Target, bacterial 2-amino-4-hydroxy-6-hydroxymethyldihydropteridine pyrophosphokinase: MGKRVYLGLGSNLGNKEQIIKKAIDRIGERVGTVAAVSSFYKTEPWGYQSVHTFCNAAIAVDTDLSPEEVLLAVQAIERELGSKNHRKSDGSYADRLIDIDLLDYDGEVVDSYALVLPHPYMHKRTFVMEPLAEIAPQWRHPVLGKTAAEILAGLHA

Starting design, an 87-residue minibinder: SFVEEVEEILEKILELLKEFDEKGEYDEELDDKIYENIERLMELLRKDKNFEEARKIFKEVDKKGVQFFWEGKMMLFEELLDKVESE

Predicted starting complex, target first:
Amino acid sequence: MGKRVYLGLGSNLGNKEQIIKKAIDRIGERVGTVAAVSSFYKTEPWGYQSVHTFCNAAIAVDTDLSPEEVLLAVQAIERELGSKNHRKSDGSYADRLIDIDLLDYDGEVVDSYALVLPHPYMHKRTFVMEPLAEIAPQWRHPVLGKTAAEILAGLHA
Amino acid sequence: SFVEEVEEILEKILELLKEFDEKGEYDEELDDKIYENIERLMELLRKDKNFEEARKIFKEVDKKGVQFFWEGKMMLFEELLDKVESE
Repeated sequence: MGKRVYLGLGSNLGNKEQIIKKAIDRIGERVGTVAAVSSFYKTEPWGYQSVHTFCNAAIAVDTDLSPEEVLLAVQAIERELGSKNHRKSDGSYADRLIDIDLLDYDGEVVDSYALVLPHPYMHKRTFVMEPLAEIAPQWRHPVLGKTAAEILAGLHA
Repeated sequence: SFVEEVEEILEKILELLKEFDEKGEYDEELDDKIYENIERLMELLRKDKNFEEARKIFKEVDKKGVQFFWEGKMMLFEELLDKVESE
């Protein structure tokens, strides 16, 4: 496996951890070798109550796929796990079970119509940076020049 | 005032998100109400364009880790504001 990739995962419905675990299994089958998996994180806004609790994780994957091929594969996994069999009354599909974000691809900076890397919001998202700093505290953001640990510390300030 | 309107809509969204999570299974009516109120928030932002004040409010909510889905993607309120501002 030639390239190190970091992915962020989130689920907001049903057995959230189980859905994330299924997504990780599918990533292992279609994207590459899963080298690390973070803990699963749930946020409890205001300490003792949950306001729309997501379960979030980050993973490290070693892949031979291109960035665009990784994106297509994770989008296919999202559709398979999230929306295909959950139909709204107006005939549309609800896409509310799983989201998989491509965070970083071997430190490459990409700015195309289809794909922006590193993920444009990752450095502002505690739900990304906490799990990422767990598995890769020394990972350095290729644009900001800061490590995952440093970025996370700044979010808490 | 603009701030009062933003906070009122935001508080409604947070209540609905909590109810959605507590339900544990998909509820179309709750999902529709969440979308409706996010659209109300976006409409207010488009009309008033007081993005600096909205950003201060949203930054505080986002620090608490409140996420929501919008158009199939995980979102924070500051990111929603960025989308409106870039229109």

The site is a stretch of target strands, including Phe54, Asn56 and Asp99, bordered by loops carrying Gly14, Trp46, Lys88 and Arg125 and by a helix carrying Phe127. The binder meets it with a pair of strands and the surrounding helices and loops. Every structure and binding effect here is computed, and nothing has been measured.

## Trial 1: positions 18 and 74

What do p.Lys18Ile in the binder's first helix and p.Met74Tyr in its second strand do?

Prediction: The variant is less likely to bind than the start, by the model. Ile18 gives up lysine's contact with target Val51. Tyr74 gains a hydrogen bond to target Arg96 but loses methionine's contacts with Gly10 and Phe127 and its backbone bond to Asp99. A rigid ring may fit here less well than a flexible chain.

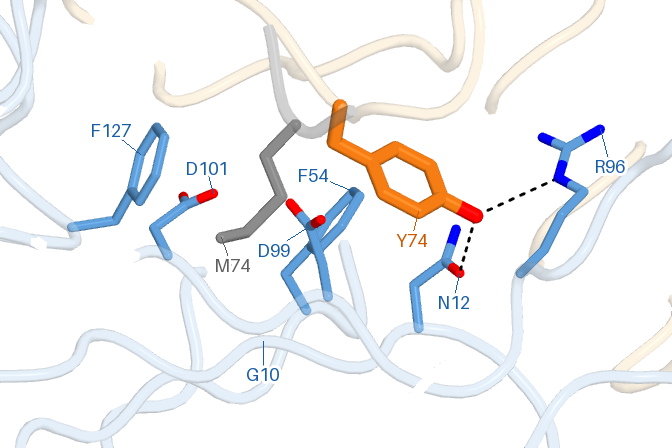
p.Met74Tyr near target Phe54, Arg96 and Asp99, with the old side chain gray, the new one orange and target residues blue. These views use one predicted model apiece and draw its polar contacts as dashes; a bond that most other predictions lack is treated as absent in the text.

## Trial 2: positions 26 and 68

How about p.Tyr26Phe in a loop and p.Phe68Ser in the first strand?

Prediction: Binding becomes far less likely, by the model, which cannot place the binder reliably. Tyr26 had rested against target Leu13, His86 and Ala94, while Phe68 only grazed Phe54. Losing the latter ring might disturb the binder's own fold, but the contacts cannot settle this.

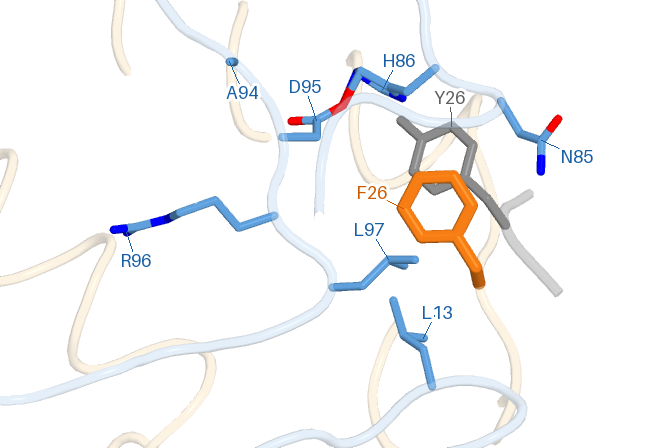
p.Tyr26Phe near target Leu13, His86 and Ala94.

## Trial 3: positions 69 and 79

What follows from p.Phe69Thr in the first strand and p.Glu79Ala in the fourth helix?

Prediction: This pair is far less likely to bind, and no dependable complex emerges. Phe69 had lain against target Asn12, Phe54, Arg96 and Asp99. Glu79 had touched target Tyr121 and formed a salt bridge with Arg125. Both replacements are shorter, and alanine has no charge to offer.

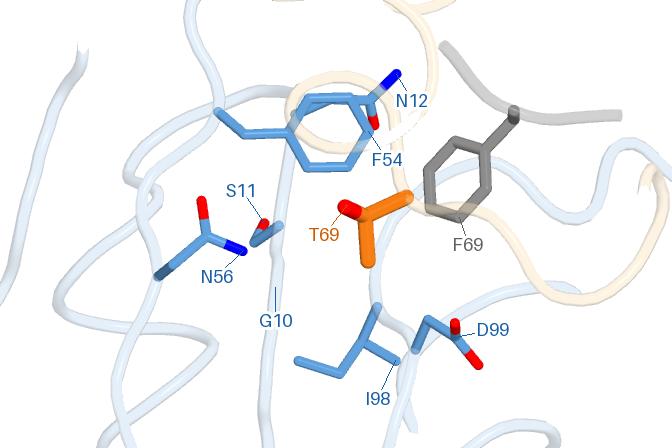
p.Phe69Thr laid onto the earlier design's pose, near target Asn12, Phe54 and Asp99.

## Trial 4: positions 14 and 73

Do p.Leu14Met in the first helix and p.Lys73His in the second strand change the picture?

Prediction: The model rates binding less likely. Met14 touches target Trp46 just as leucine did. Lys73, however, had formed salt bridges with target Glu78, Asp99 and Asp101, and histidine only skims that acidic patch. Its shorter, mostly neutral side chain is the likelier cause.

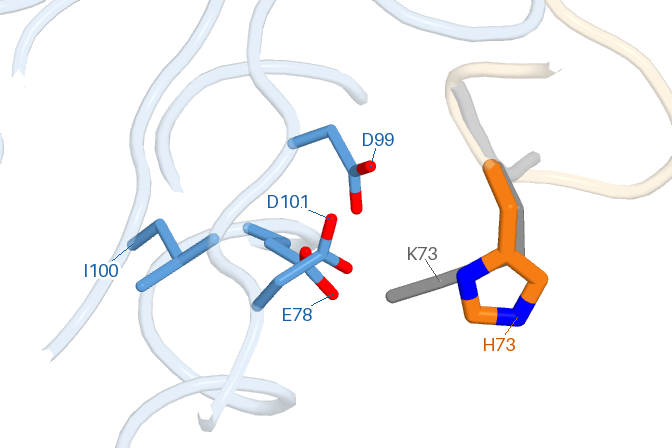
p.Lys73His near target Glu78, Asp99 and Asp101.

## Trial 5: positions 17 and 28

What happens with p.Leu17Ile in the first helix and p.Glu28Arg in the second?

Prediction: The design is less likely to bind, by the model. Ile17 gains contact with target Trp46, but Arg28 trades glutamate's hydrogen bonds to target Ser89 for contact with Tyr93. A positive charge may be unwelcome near target Lys88. Binder Asp21 also loses its salt bridge to target Lys16.

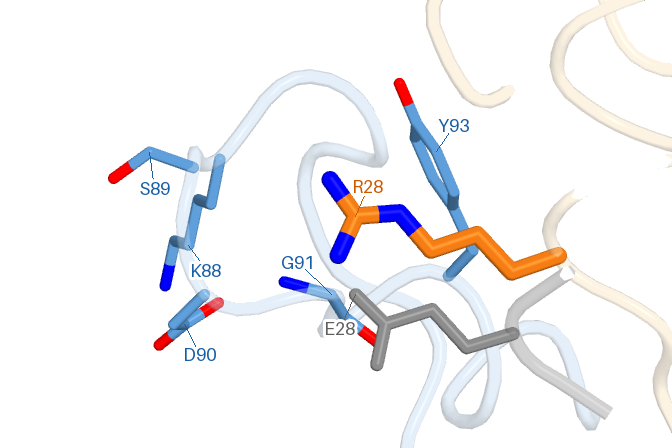
p.Glu28Arg near target Lys88, Ser89 and Tyr93.

## Trial 6: positions 17 and 24

Where do p.Leu17Phe in the first helix and p.Gly24Asn in the following loop lead?

Prediction: By the model, this variant is more likely to bind, and it becomes the best design so far. Neither leucine nor phenylalanine at 17 holds a steady target contact here. Gly24 had bonded backbone to backbone with target Gly14, and Asn24 also hydrogen-bonds to that backbone, a job its amide suits. The contacts do not clearly explain the gain. Both mutations carry forward.

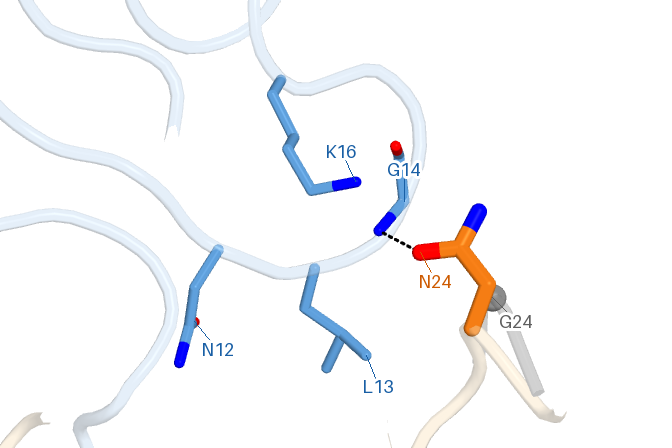
p.Gly24Asn near target Leu13, Gly14 and Lys16.

## Trial 7: positions 28 and 69

How does this design take p.Glu28Gln and p.Phe69Tyr?

Prediction: It becomes far less likely to bind. Uncharged Gln28 loses the hydrogen bonds to target Ser89 and only brushes Lys88. Tyr69 stays against target Asn12, Arg96 and Asp99 but leaves Phe54. Either loss could matter.

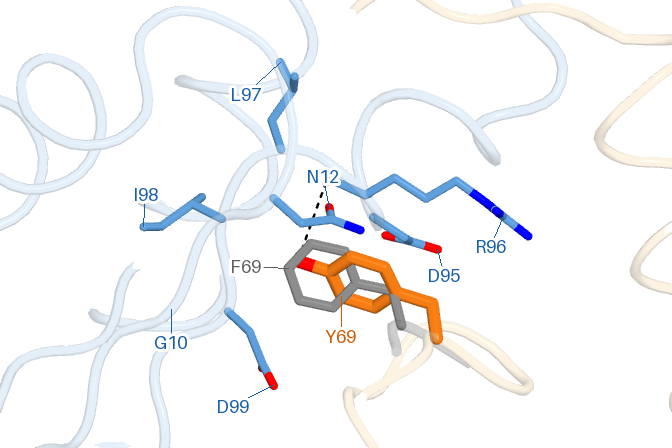
p.Phe69Tyr near target Asn12, Arg96 and Asp99.

## Trial 8: positions 69 and 82

What if p.Phe69Tyr comes with p.Asp82Ala in the fourth helix?

Prediction: Binding is much less likely, by the model. Ala82 gives up only a faint contact with target Tyr121. Tyr69 keeps phenylalanine's partners and adds a hydrogen bond to the backbone of target Ile98. Yet binder Met74 loses its backbone bond to target Asp99 and its contact with Phe127, so the added hydroxyl may unsettle the neighboring strand.

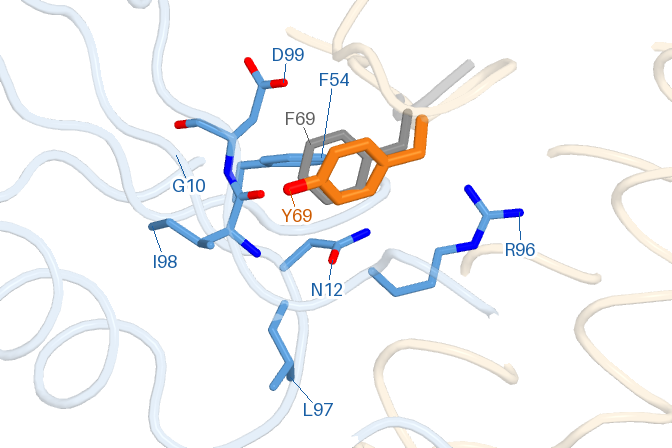
p.Phe69Tyr near target Phe54, Ile98 and Asp99.

## Trial 9: positions 18 and 35

What comes of p.Lys18Tyr in the first helix and p.Tyr35Glu in the second?

Prediction: The variant is about as likely to bind as the best design so far, and is not kept. Neither position had a steady target contact in that design. Tyr18 now meets target Tyr48 and Gln49, and Glu35 forms a salt bridge with Lys88. Added contacts need not bring a predicted gain.

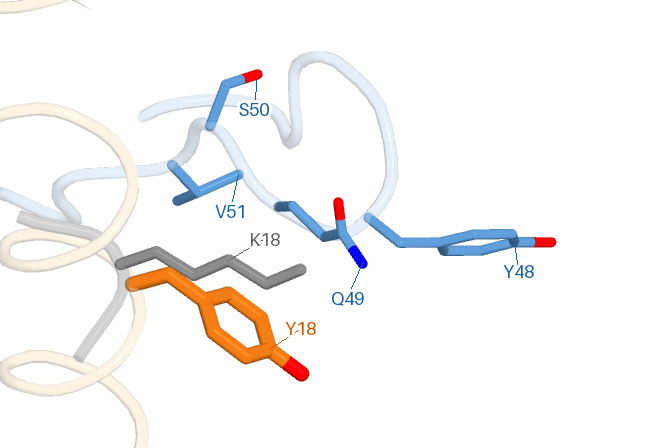
p.Lys18Tyr near target Tyr48 and Gln49.

## Trial 10: positions 68 and 76

How do p.Phe68Met and p.Leu76Lys, in the loop after the second strand, fare?

Prediction: The model finds binding far less likely and offers no trustworthy placement. Phe68 had only a marginal contact with target Phe54, whereas Leu76 lay against Arg125 and Phe127. Lysine would bring a positive charge beside that arginine and aromatic ring, plausibly a poor match.

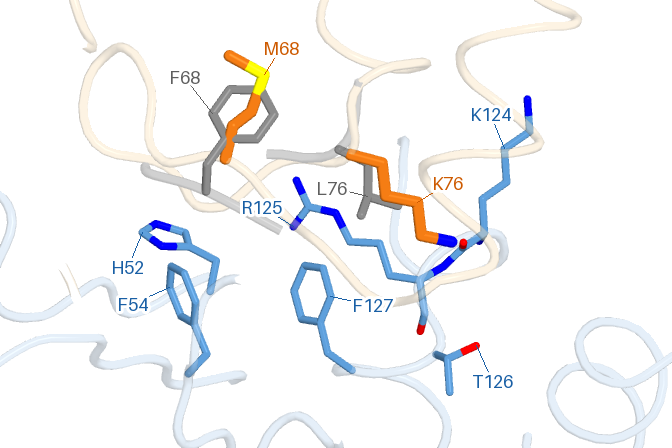
p.Leu76Lys and p.Phe68Met laid onto the earlier design's pose, near target Phe54, Arg125 and Phe127.

## Trial 11: positions 72 and 79

What about p.Gly72Arg, in the turn between the strands, with p.Glu79Asp?

Prediction: These make binding far less likely, leaving the modelled arrangement uncertain. Gly72 had just grazed target Asp99, but turns often depend on glycine's backbone freedom. Asp79 keeps glutamate's charge, though it may be too short to bridge to target Arg125.

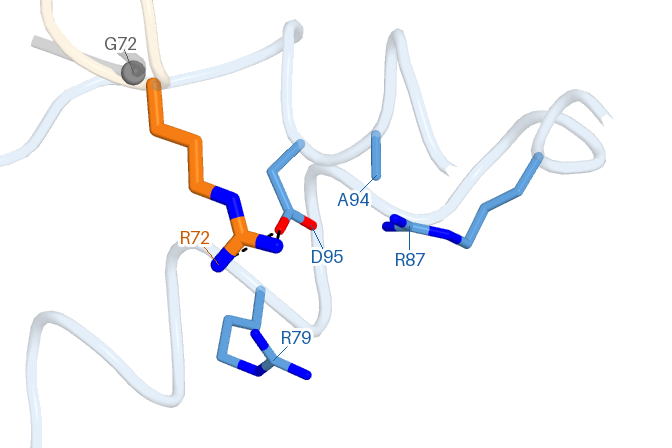
p.Gly72Arg near target Arg87, Ala94 and Asp95.

## Trial 12: positions 24 and 76

What is the effect of p.Asn24Asp and p.Leu76Ile?

Prediction: The design is much less likely to bind, by the model. Asp24 loses the hydrogen bond to the backbone of target Gly14, perhaps because it lacks asparagine's side-chain donor. Ile76, which branches closer to the backbone than leucine, keeps target Phe127 but shifts from Arg125 to Lys124. Binder Arg55 also ends up near that like-charged lysine.

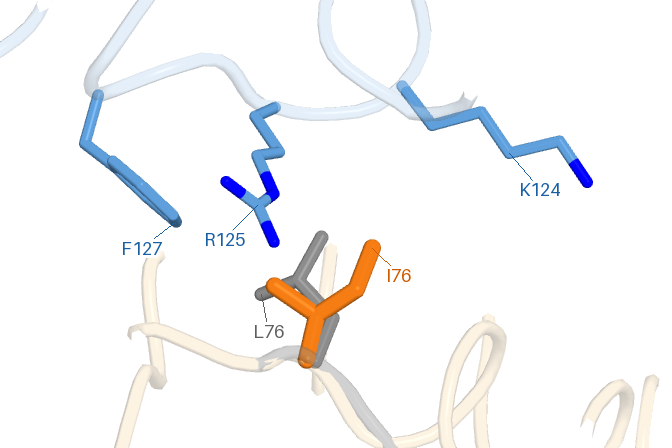
p.Leu76Ile near target Lys124, Arg125 and Phe127.

## Trial 13: positions 17 and 69

What results from p.Phe17Leu, a return to the starting residue, with p.Phe69Tyr?

Prediction: Binding is less likely, by the model. Leu17 picks up target Trp46, but Tyr69 retains only Arg96 among phenylalanine's partners, and binder Met74 again loses target Phe127. Tyrosine at 69 has now accompanied setbacks with different companions, which casts suspicion on it without isolating it.

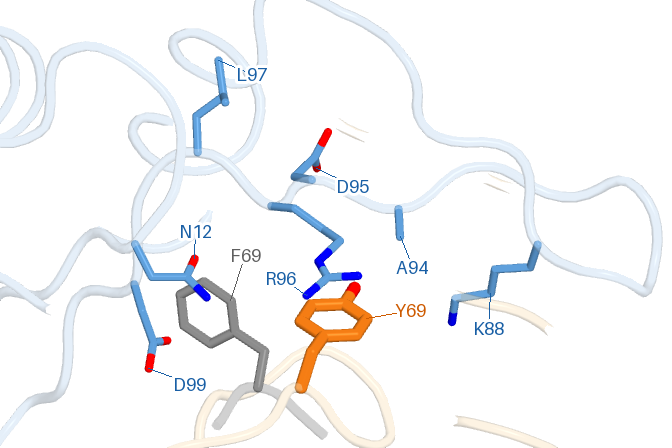
p.Phe69Tyr near target Asn12, Arg96 and Asp99.

## Trial 14: positions 21 and 24

How does p.Asp21Tyr in the first helix work with p.Asn24Thr?

Prediction: The model judges this variant less likely to bind. Asp21 had hydrogen-bonded to both the backbone and side chain of target Thr53. The bulkier Tyr21 still touches Thr53 but bonds to Asn12 instead. Thr24 loses target Gly14, possibly for lack of reach.

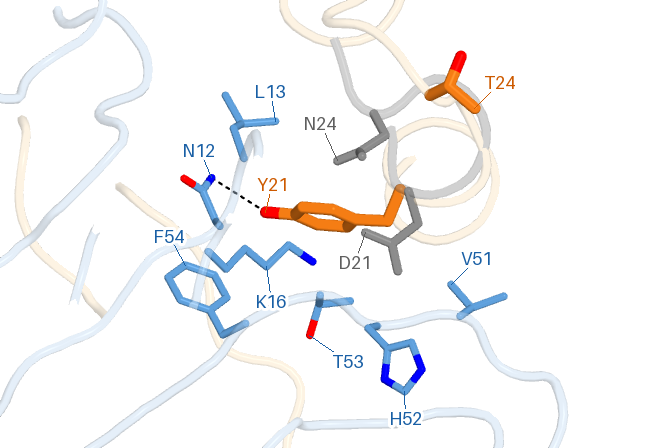
p.Asp21Tyr and p.Asn24Thr near target Asn12, Leu13 and Thr53.

## Trial 15: positions 69 and 74

What do p.Phe69Met and p.Met74Gln do to the paired strands?

Prediction: The variant is more likely to bind, by the model, and becomes the best design so far, with both mutations kept. Met69 holds target Asn12, Phe54 and Asp99 while releasing Arg96. Gln74 gives up side-chain contact with target Gly10 and Asp99 but preserves Phe54, Phe127 and the backbone bonds to Asp99 and Arg125. Its amide also hydrogen-bonds to target Asn56, which binder Gln67 lets go. Flexible, unbranched chains may suit this space, though neither mutation can be credited alone.

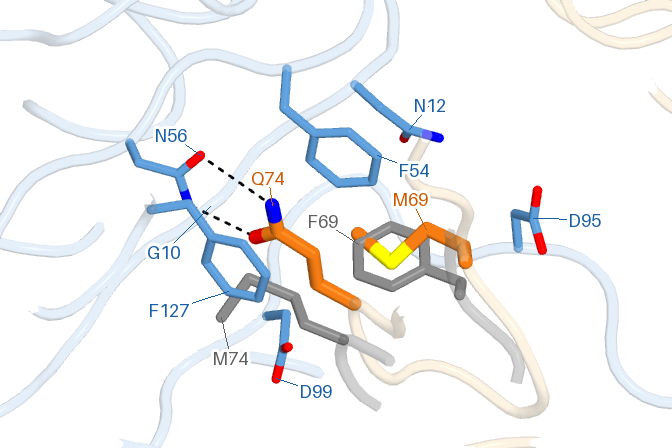
p.Met74Gln and p.Phe69Met near target Phe54, Asn56, Asp99 and Phe127.

## Trial 16: positions 64 and 79

What happens when p.Lys64Ser in the third helix joins p.Glu79Asp?

Prediction: Binding is far less likely, and the model settles on no reliable complex. Lys64 had only brushed target Pro45, while Glu79 held Tyr121 and Arg125. Every shortening of residue 79 has coincided with such uncertainty, suggesting that reach matters, although each came with another mutation.

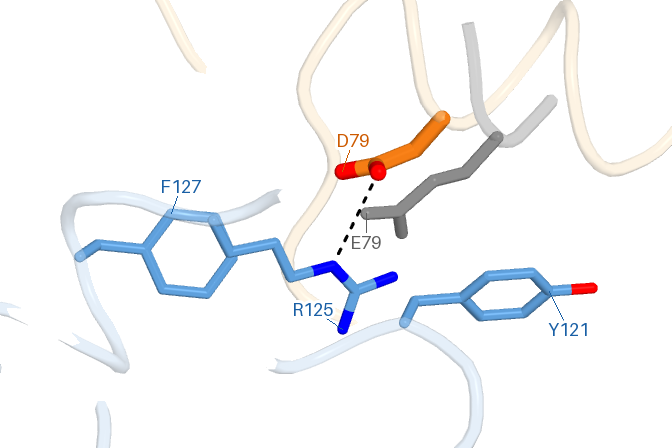
p.Glu79Asp near target Tyr121, Arg125 and Phe127.

## What the target wants

The overall best design comes from trial 15: SFVEEVEEILEKILELFKEFDEKNEYDEELDDKIYENIERLMELLRKDKNFEEARKIFKEVDKKGVQFMWEGKQMLFEELLDKVESE

It carries p.Leu17Phe, p.Gly24Asn, p.Phe69Met and p.Met74Gln. By the model, it is far more likely to bind than the start, and its interface is predicted with confidence.

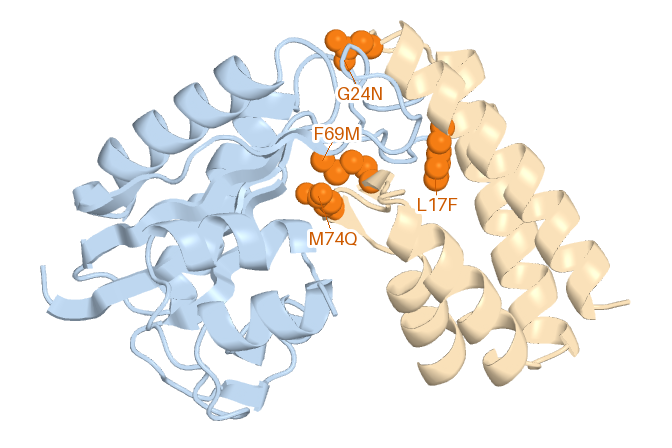
The whole final complex, with the target pale blue, the binder pale orange and side chains that differ from the start as orange spheres.

At the center, the predictions favor flexible binder side chains against target Phe54: methionine at 69 and glutamine at 74, the latter also bonding to Asn56. They favor lysine at 73 for the target's acidic Glu78, Asp99 and Asp101, leucine at 76 against Phe127, and full-length glutamate at 79 for Arg125.

Around the edge, they favor asparagine at 24 for the backbone of target Gly14 and aspartate at 21 for Thr53. In the final complex, binder Phe17 and Lys18 lie against target Trp46, binder Tyr26 meets His86 and Ala94, and binder Asp31 and Asp32 pair with Lys88.

Because mutations always came in pairs, the warnings are inferences. The predictions disfavor tyrosine at 69 or 74, histidine at 73, a shorter residue at 79, and the tested replacements for binder Asn24, Glu28 and Leu76. They also suggest leaving binder Phe68 and Gly72 in place, although both make little contact with the target.